# Reshaping a minibinder against a bacterial DUF1214 protein

The surface covered by this binder was an exposed β-strand and its neighbouring loops on a bacterial DUF1214 domain-containing protein. The 85-residue minibinder laid its own first strand alongside, pairing backbone to backbone, while its loops and a helix reached the surrounding rim.

Target sequence: MEALVVEVRPPACDYWMFALHNHWLESLDYRFRKIHVNKHTAAYRPDGTVQIVVAARDPGLPNWLDPCGHRSGTMCLRWIRAKTHPDPVTRVVKLTYRGAPLKDIE

Starting binder: QKYNYLLFAFYDDDEDGGPPKDKNGNYLKPSGPGPDPDDKEAQKKELKKFLKLLEQYVKDNPKKNNRTIKSMIRATKRKIKELSQ

Computed backbone of the complex, before any changes:
Amino acid sequence: MEALVVEVRPPACDYWMFALHNHWLESLDYRFRKIHVNKHTAAYRPDGTVQIVVAARDPGLPNWLDPCGHRSGTMCLRWIRAKTHPDPVTRVVKLTYRGAPLKDIE
Amino acid sequence: QKYNYLLFAFYDDDEDGGPPKDKNGNYLKPSGPGPDPDDKEAQKKELKKFLKLLEQYVKDNPKKNNRTIKSMIRATKRKIKELSQ
């Protein structure tokens, strides 16, 4: 299973959110699917980084988002009064079951 | 299936905060239907068109805080480079 991984260390800010959107910067249907995560719902690593994983099936990771069958589109990361302006890192990886649930993607 | 998503960062900390809009009040966004994830040349063409829109916005609005638009320009250029590998 392929996954799109987004990593960022959120700076001091009043709020942030991350959401999946289509090509026209419109949000996917959030009523039935997990398509967003924010400052308060995100799981943080001990060093303060957040790893968000977009994958067709729930990989058992805390910040999983469902692309709802869309292989392309946009991701929107919104910062409210952030002290710095980090560029998030993205990559596509292949997830494989190794006999144990996934805990983190290197 | 390969994912082909473009990540935009929006900064809402200045007087012009929020996503950039054109003269009609509509958000600047890629044109036309979404690209075929398997057609890298079509994806690059669409991104290059969008990049021109973003660059024109900065040229037309030199007095505004263009932090979000400049971030979108960087992300779009990076994606074009990735598709060219």
């Amino acid at each position: 299973m392929e996954a799109l991984v987004v990593e960022v260390r959120p700076p001091a800010c009043d709020y942030w959110m991350f959401a999946l959107h289509n090509h026209w910067l419109e949000s996917l249907d959030y009523r039935f699917r997990k398509i967003h995560v924010n400052k308060h719902t995100a799981a943080y690593r001990p060093d303060g980084t957040v790893q968000i994983v977009v994958a067709a099936r729930d990989p058992g990771l805390p910040n999983w988002l469902d692309p709802c069958g869309h292989r392309s589109g946009t991701m929107c990361l919104r910062w409210i009064r952030a002290k710095t302006h980090p560029d998030p890192v993205t990559r596509v990886v292949k997830l494989t079951y190794r006999g144990a649930p996934l805990k983190d993607i290197e | 299936q390969k994912y082909n998503y473009l990540l935009f960062a929006f900064y809402d900390d200045d007087e012009d905060g929020g996503p950039p809009k054109d003269k009609n009040g509509n958000y600047l966004k890629p044109s036309g239907p979404g690209p075929d994830p398997d057609d890298k040349e079509a994806q690059k063409k669409e991104l290059k068109k969008f990049l021109k829109l973003l660059e024109q916005y900065v040229k037309d609005n030199p007095k505004k805080n263009n932090r979000t638009i400049k971030s979108m320009i960087r992300a779009t250029k990076r994606k074009i480079k990735e598709l060219s590998q």

All structures and outcomes here were computed, and no binding measurement supports them. Each mutant was compared with the parent, meaning the best design up to that point. Replacements always refer to the binder.

## L6M/R74S

L6M/R74S left predicted binding essentially unchanged, and the parent stayed. Methionine kept strand position 6 hydrogen-bonded to target G73 and M75, as expected for bonds made by the backbone. Serine in the second helix gave up a salt bridge to target D87, which suggests that this charge pair was dispensable.

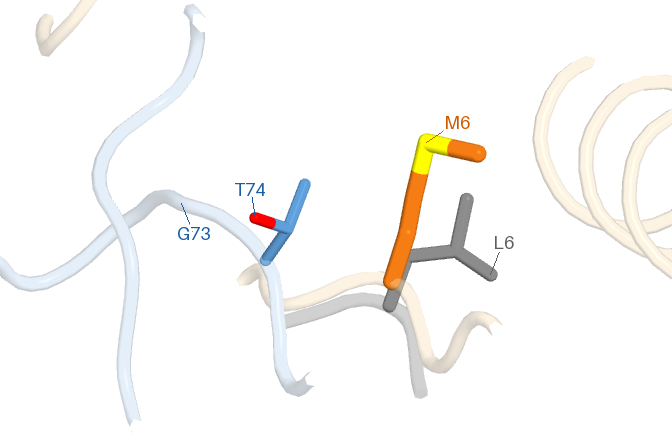
L6M beside target G73 and T74, with the old side chain gray, the new one orange and target residues blue, as in all close-ups. Only one of the repeated predictions is pictured each time, with dashes for its possible hydrogen bonds; the description keeps to bonds found in a majority of the models.

## E46L

E46L brought a predicted loss and was discarded. Neither glutamate nor leucine at this first-helix position held a lasting contact with the target, yet the binder docked differently. The residue's own contacts did not explain the result.

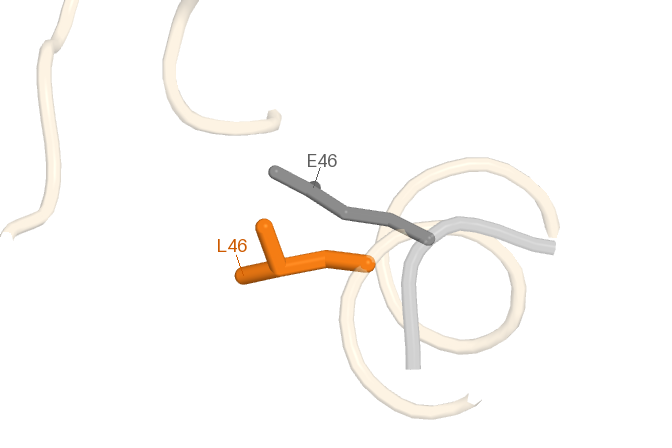
E46L, with no target residue near enough to be drawn.

## Q1S

With Q1S, the prediction hardly moved, so the parent was retained. The N-terminal glutamine had only grazed target E2 and R71, and serine brushed E2 and V92 just as lightly. One marginal contact had replaced another.

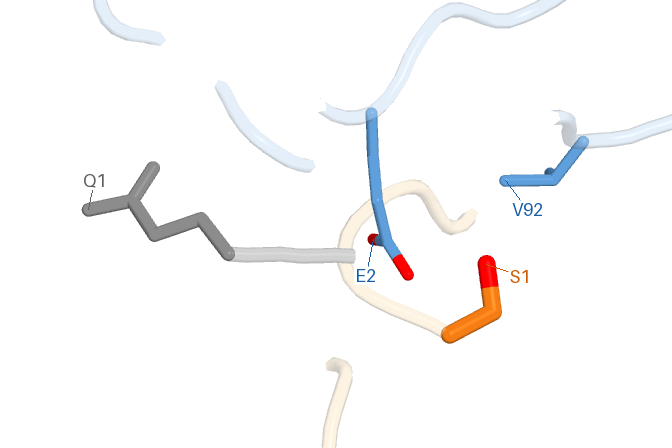
Q1S near target E2 and V92.

## F8L

F8L produced a predicted gain and became the parent. On the binder's strand, phenylalanine had rested against target L25 and T74. Leucine kept the T74 contact and the backbone bonds to target M75 and L77 but no longer reached L25, and binder K29 lost touch with target W24. Since contacts were lost, the benefit may have come from a smaller hydrophobic side chain sitting more comfortably between the partners.

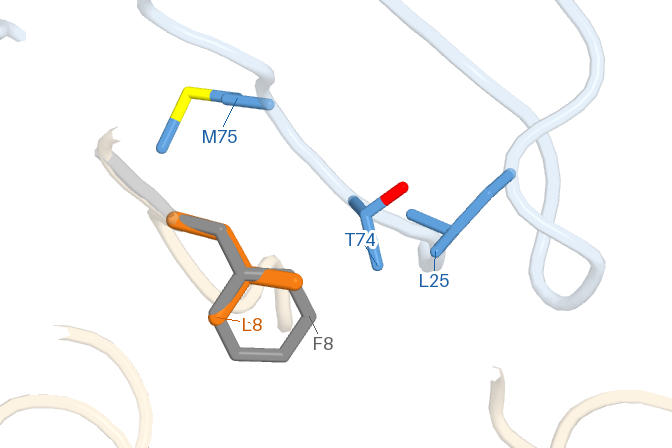
F8L with target L25, T74 and M75.

## Q1S/F10I

A further predicted gain came with Q1S/F10I, and both replacements were carried forward. Like phenylalanine, isoleucine at strand position 10 lay against target C76 and R78, with backbone bonds to L77 and W79. Elsewhere, binder Y5 and S31 lost contacts with target H70 and H23, respectively.

Q1S alone had been neutral in an earlier parent, making F10I the likelier cause. Isoleucine is β-branched and favors extended backbones, so it may have steadied the paired strand.

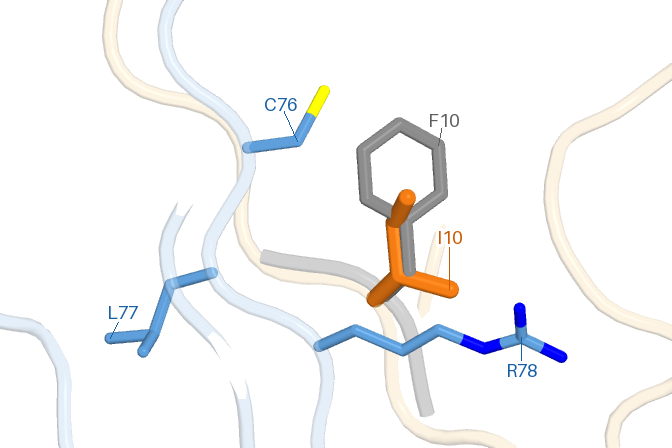
F10I against target C76, L77 and R78.

## D12Y/K21Q

D12Y/K21Q caused a large predicted loss and was dropped. At the end of the binder's strand, D12 had formed a salt bridge with target R78, touched I80 and made backbone bonds to W79 and R81. Loop residue K21 had no regular partner on the target. Tyrosine removed the charge pair, but the mutant could not be docked reliably, and neither replacement could be singled out.

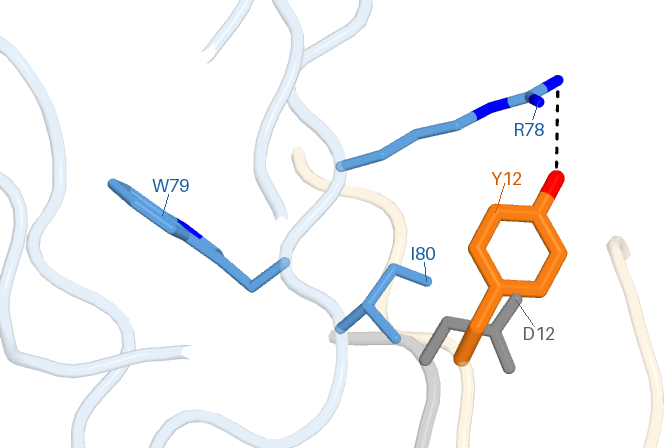
D12Y beside target R78, W79 and I80.

## D12Y/D38W/I69T

D12Y/D38W/I69T gave a predicted gain and took over as parent. Y12 preserved the backbone bonds and lay against target R78 and I80. In a binder loop, W38 likewise traded a salt bridge for close contact with target R71. Aromatic rings suit arginine, whose flat, charged tip and aliphatic stem both offer surfaces to lean on. Position 69, in the second helix, stayed clear of the target.

Binder Y27, P30 and P35 also picked up contacts with target L25, W24 and H23, respectively, while binder Y5 and Y11 lost hydrogen bonds to the target's backbone. Credit belonged to the combination. The previous loss evidently involved K21Q or the absence of these companions.

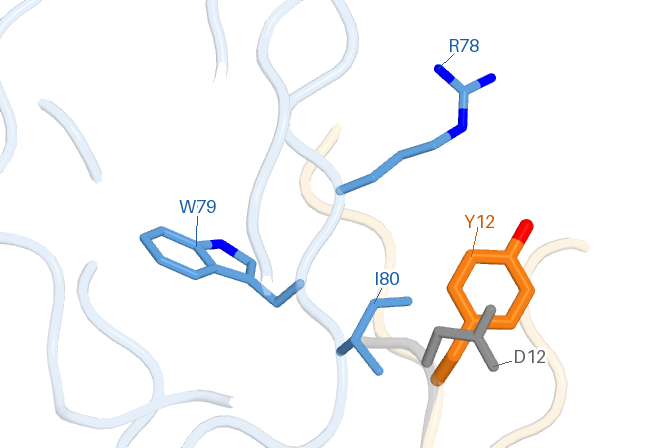
D12Y with target R78, W79 and I80.

## L7A/Y11Q

A large predicted loss followed L7A/Y11Q, and the parent stood. On the binder's strand, L7 had nestled among target F18, M75 and P88, while Y11 lay against W79 and H85. No dependable complex emerged for the mutant. Short alanine and polar glutamine probably covered these largely nonpolar patches poorly, although their effects were not separated.

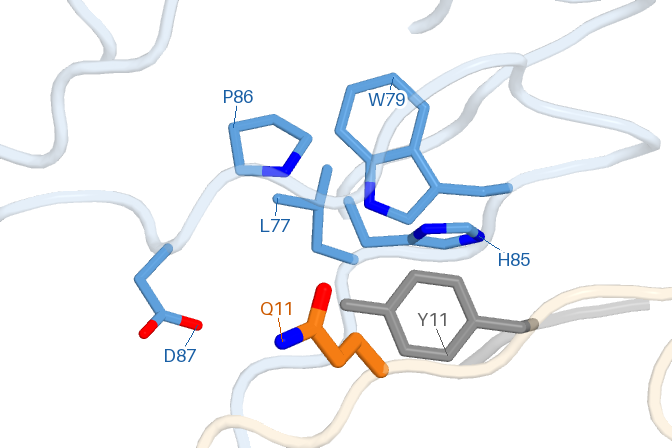
Y11Q with target L77, W79, H85, P86 and D87.

## F50L/R67K

F50L/R67K was set aside after a large predicted loss. F50, in the first helix, had touched target W24, and R67, in the second, had both leaned on and hydrogen-bonded to target H85. The mutant's placement was uncertain. Leucine lacks a ring, and lysine keeps the charge without arginine's flat guanidinium group, so either could have weakened a contact with an aromatic partner.

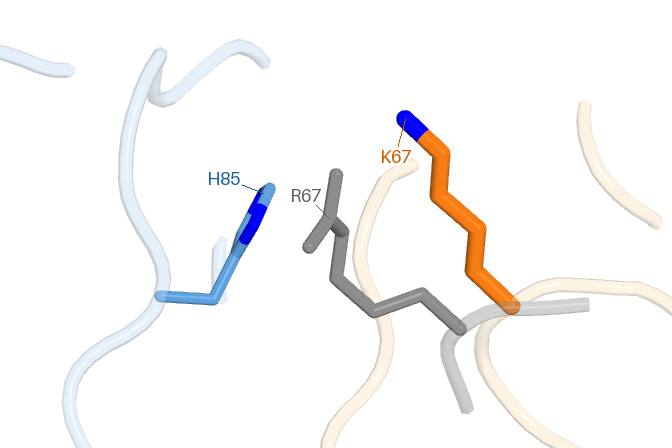
R67K beside target H85.

## Y5F/Y11F/S71A

For Y5F/Y11F/S71A, the outcome was a large predicted loss, leaving the parent in place. Binder Y5 had lain along target L4 and R71 through M75, and Y11 against W79 and H85. S71, in the second helix, had no persistent target contact.

Each replacement removed only a hydroxyl, yet no trustworthy binding mode remained. Neither tyrosine side chain had a steady hydrogen bond to the target in this parent, so the contacts did not explain the loss.

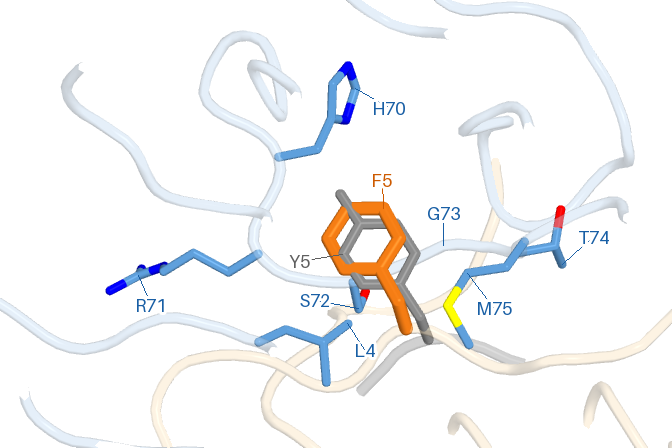
Y5F with target L4 and H70 through M75.

## P35L/E46D

P35L/E46D led to a large predicted loss and was not kept. Loop residue P35 had rested on target H23, whereas helical E46 only skimmed target W24. The mutant found no convincing position. Removing proline may have loosened the loop, and aspartate is a poorer helix former than glutamate, so the binder's own shape could have suffered.

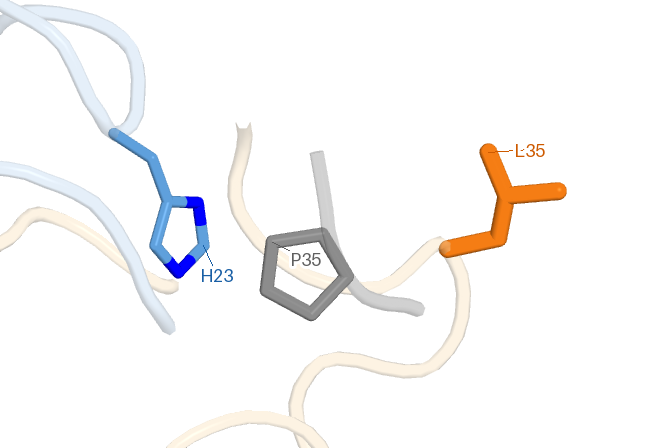
P35L next to target H23.

## P30L/F50L

P30L/F50L also registered a large predicted loss, and the parent remained. Both original residues had touched target W24. L30 still did so from its loop, and binder G32 added a backbone hydrogen bond to W24, but L50 no longer held the target. Binder S1, Y27 and W38 also lost their contacts with target V92, L25 and R71, respectively. The new hydrogen bond apparently could not offset this wider loosening.

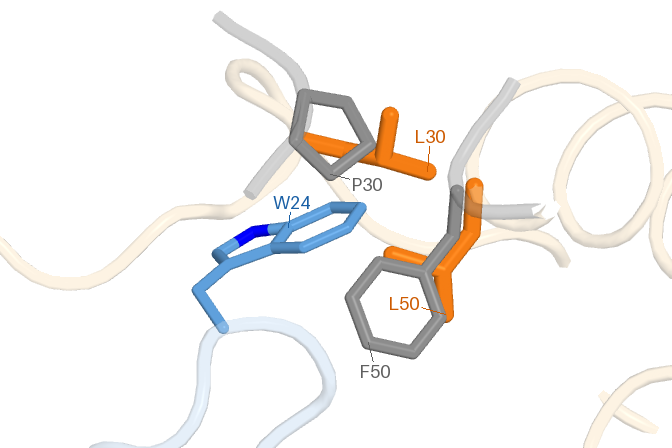
P30L and F50L around target W24.

## P30A/F50Y

The prediction for P30A/F50Y was a large loss, so it too was dropped. The same pair of contacts with target W24 was altered, and the docking became unreliable. Tyrosine retained a ring, but its hydroxyl may have fitted poorly, or alanine may have left the loop too flexible. Every mutant at position 50 lost ground, though each carried another replacement.

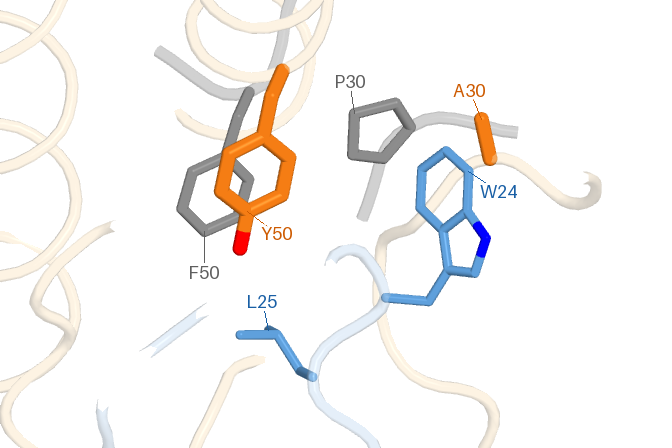
P30A and F50Y near target W24 and L25.

## L8F/I10Q/Y12D

L8F/I10Q/Y12D incurred a large predicted loss and went no further. These strand residues had paired with the target's backbone between M75 and R81, their side chains covering T74, C76, R78 and I80. No credible complex was modelled. Positions 8 and 12 reverted to residues that earlier parents had tolerated, which casts suspicion on polar Q10 beside target C76, though the reversions may have contributed.

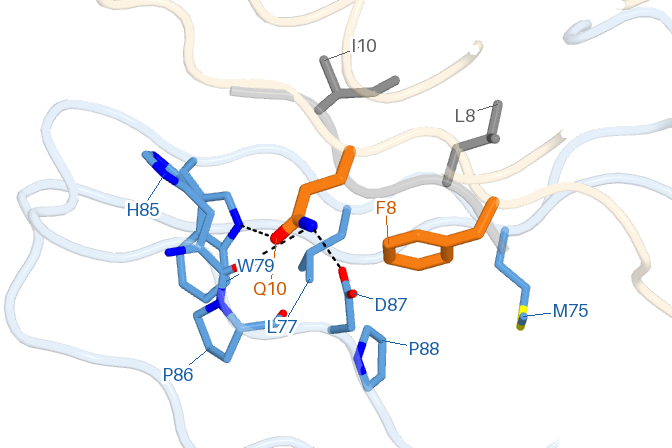
I10Q and L8F with target M75, L77, W79 and H85 through P88.

## K29G

On its own, K29G produced a large predicted loss, and the parent was kept. This loop lysine had laid its aliphatic stem against target W24 and formed a salt bridge with target E26. Glycine can do neither and adds flexibility, which plausibly explains why the mutant had no well-defined place on the target.

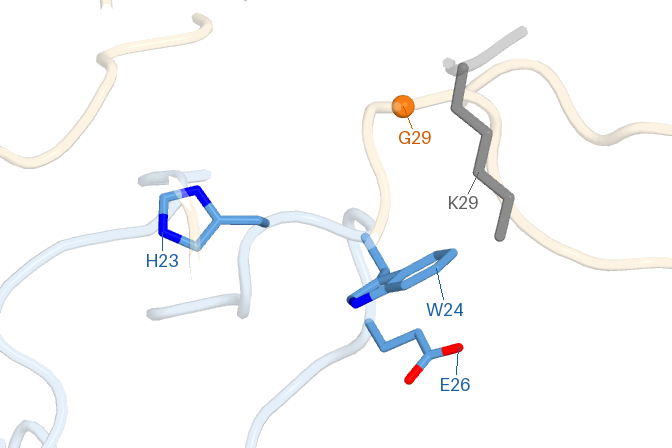
K29G with target H23, W24 and E26.

## S1G/N4S/L6F

S1G/N4S/L6F was rejected with a large predicted loss. The N-terminus left target V92, and position 4 lost its backbone bond to target R71. F6 reached target H23 and S72 and stayed bonded to G73, but not to M75.

Farther along, binder A9 and Y11 replaced L8 and I10 as backbone partners of target L77, while I10 left target C76 and Y5 met target L20. The strand had apparently slipped out of register, perhaps to accommodate the bulky phenylalanine.

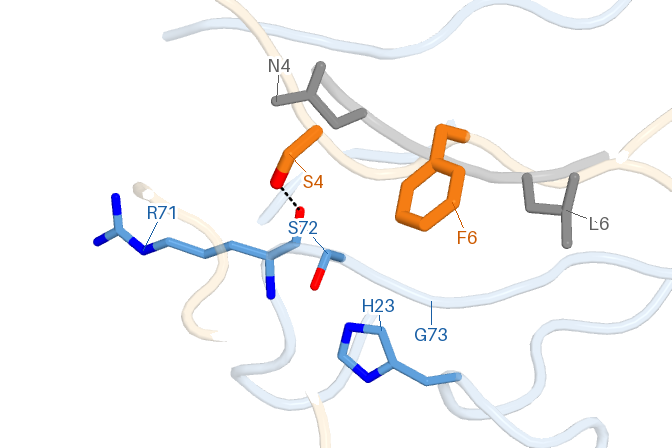
L6F and N4S with target H23, R71, S72 and G73.

## S1T/L7I/D13E

Though chemically conservative, S1T/L7I/D13E yielded a large predicted loss and was not adopted. Binder S1 had touched target V92, L7 had fitted among F18, M75 and P88, and D13, just past the strand, had lain against R81. The mutant's binding mode was unresolved. Isoleucine branches closer to the backbone than leucine and may have fitted that hydrophobic patch badly, but it was not tested alone.

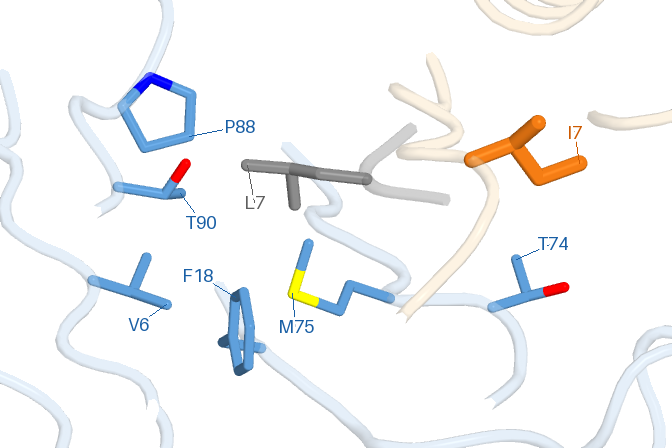
L7I among target V6, F18, T74, M75, P88 and T90.

## Y5S

Y5S resulted in a large predicted loss, and the parent held. The tyrosine had spread across target L4 and R71 through M75, near the start of the paired strand. With serine, the binder could not be placed with confidence, probably because so small a side chain left that broad surface uncovered.

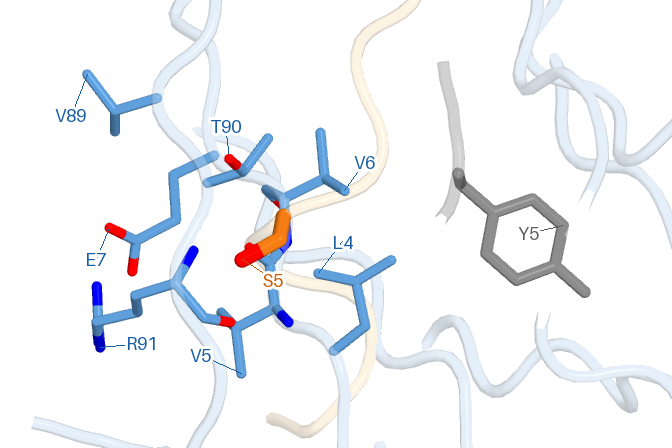
Y5S with target L4 through E7 and V89 through R91.

## What the predictions favor on this target

The best design combined Q1S/F8L/F10I/D12Y/D38W/I69T. It showed a large predicted gain over the start and a confidently modelled interface.

Final binder: SKYNYLLLAIYYDDEDGGPPKDKNGNYLKPSGPGPDPWDKEAQKKELKKFLKLLEQYVKDNPKKNNRTTKSMIRATKRKIKELSQ

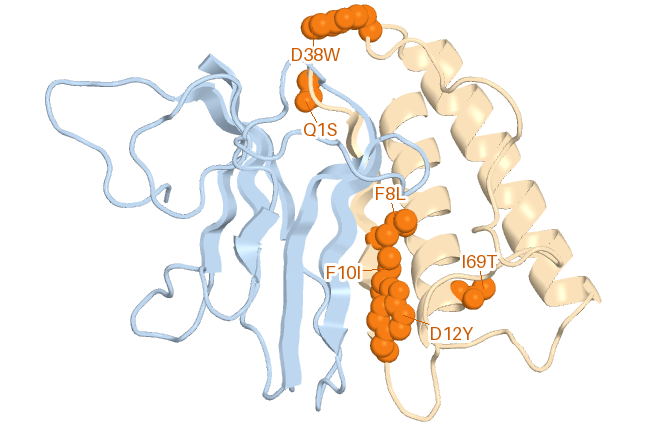
The final complex, with the target pale blue, the binder pale orange and side chains that differ from the start as orange spheres.

The predictions favored a binder strand paired in register with target R71 through R81. Along it, they preferred tyrosine at position 5, leucine over phenylalanine at 8 and, probably, isoleucine at 10. Mutants replacing binder L7, which met target F18, M75 and P88, or Y11, which met W79 and H85, all fared badly, although only combinations were tested. Aromatics at binder positions 12 and 38 suited target R78 and R71 as part of a joint change.

Around the rim, the predictions favored lysine at binder position 29, against target W24 and E26. With less direct evidence, they supported keeping binder P30 and F50 by target W24, P35 by H23 and R67 by H85. The changes to avoid were those that stripped side chains from positions 5 or 29 and, more tentatively, those that put a polar residue at 10, crowded position 6 or loosened the loops beside target H23 and W24.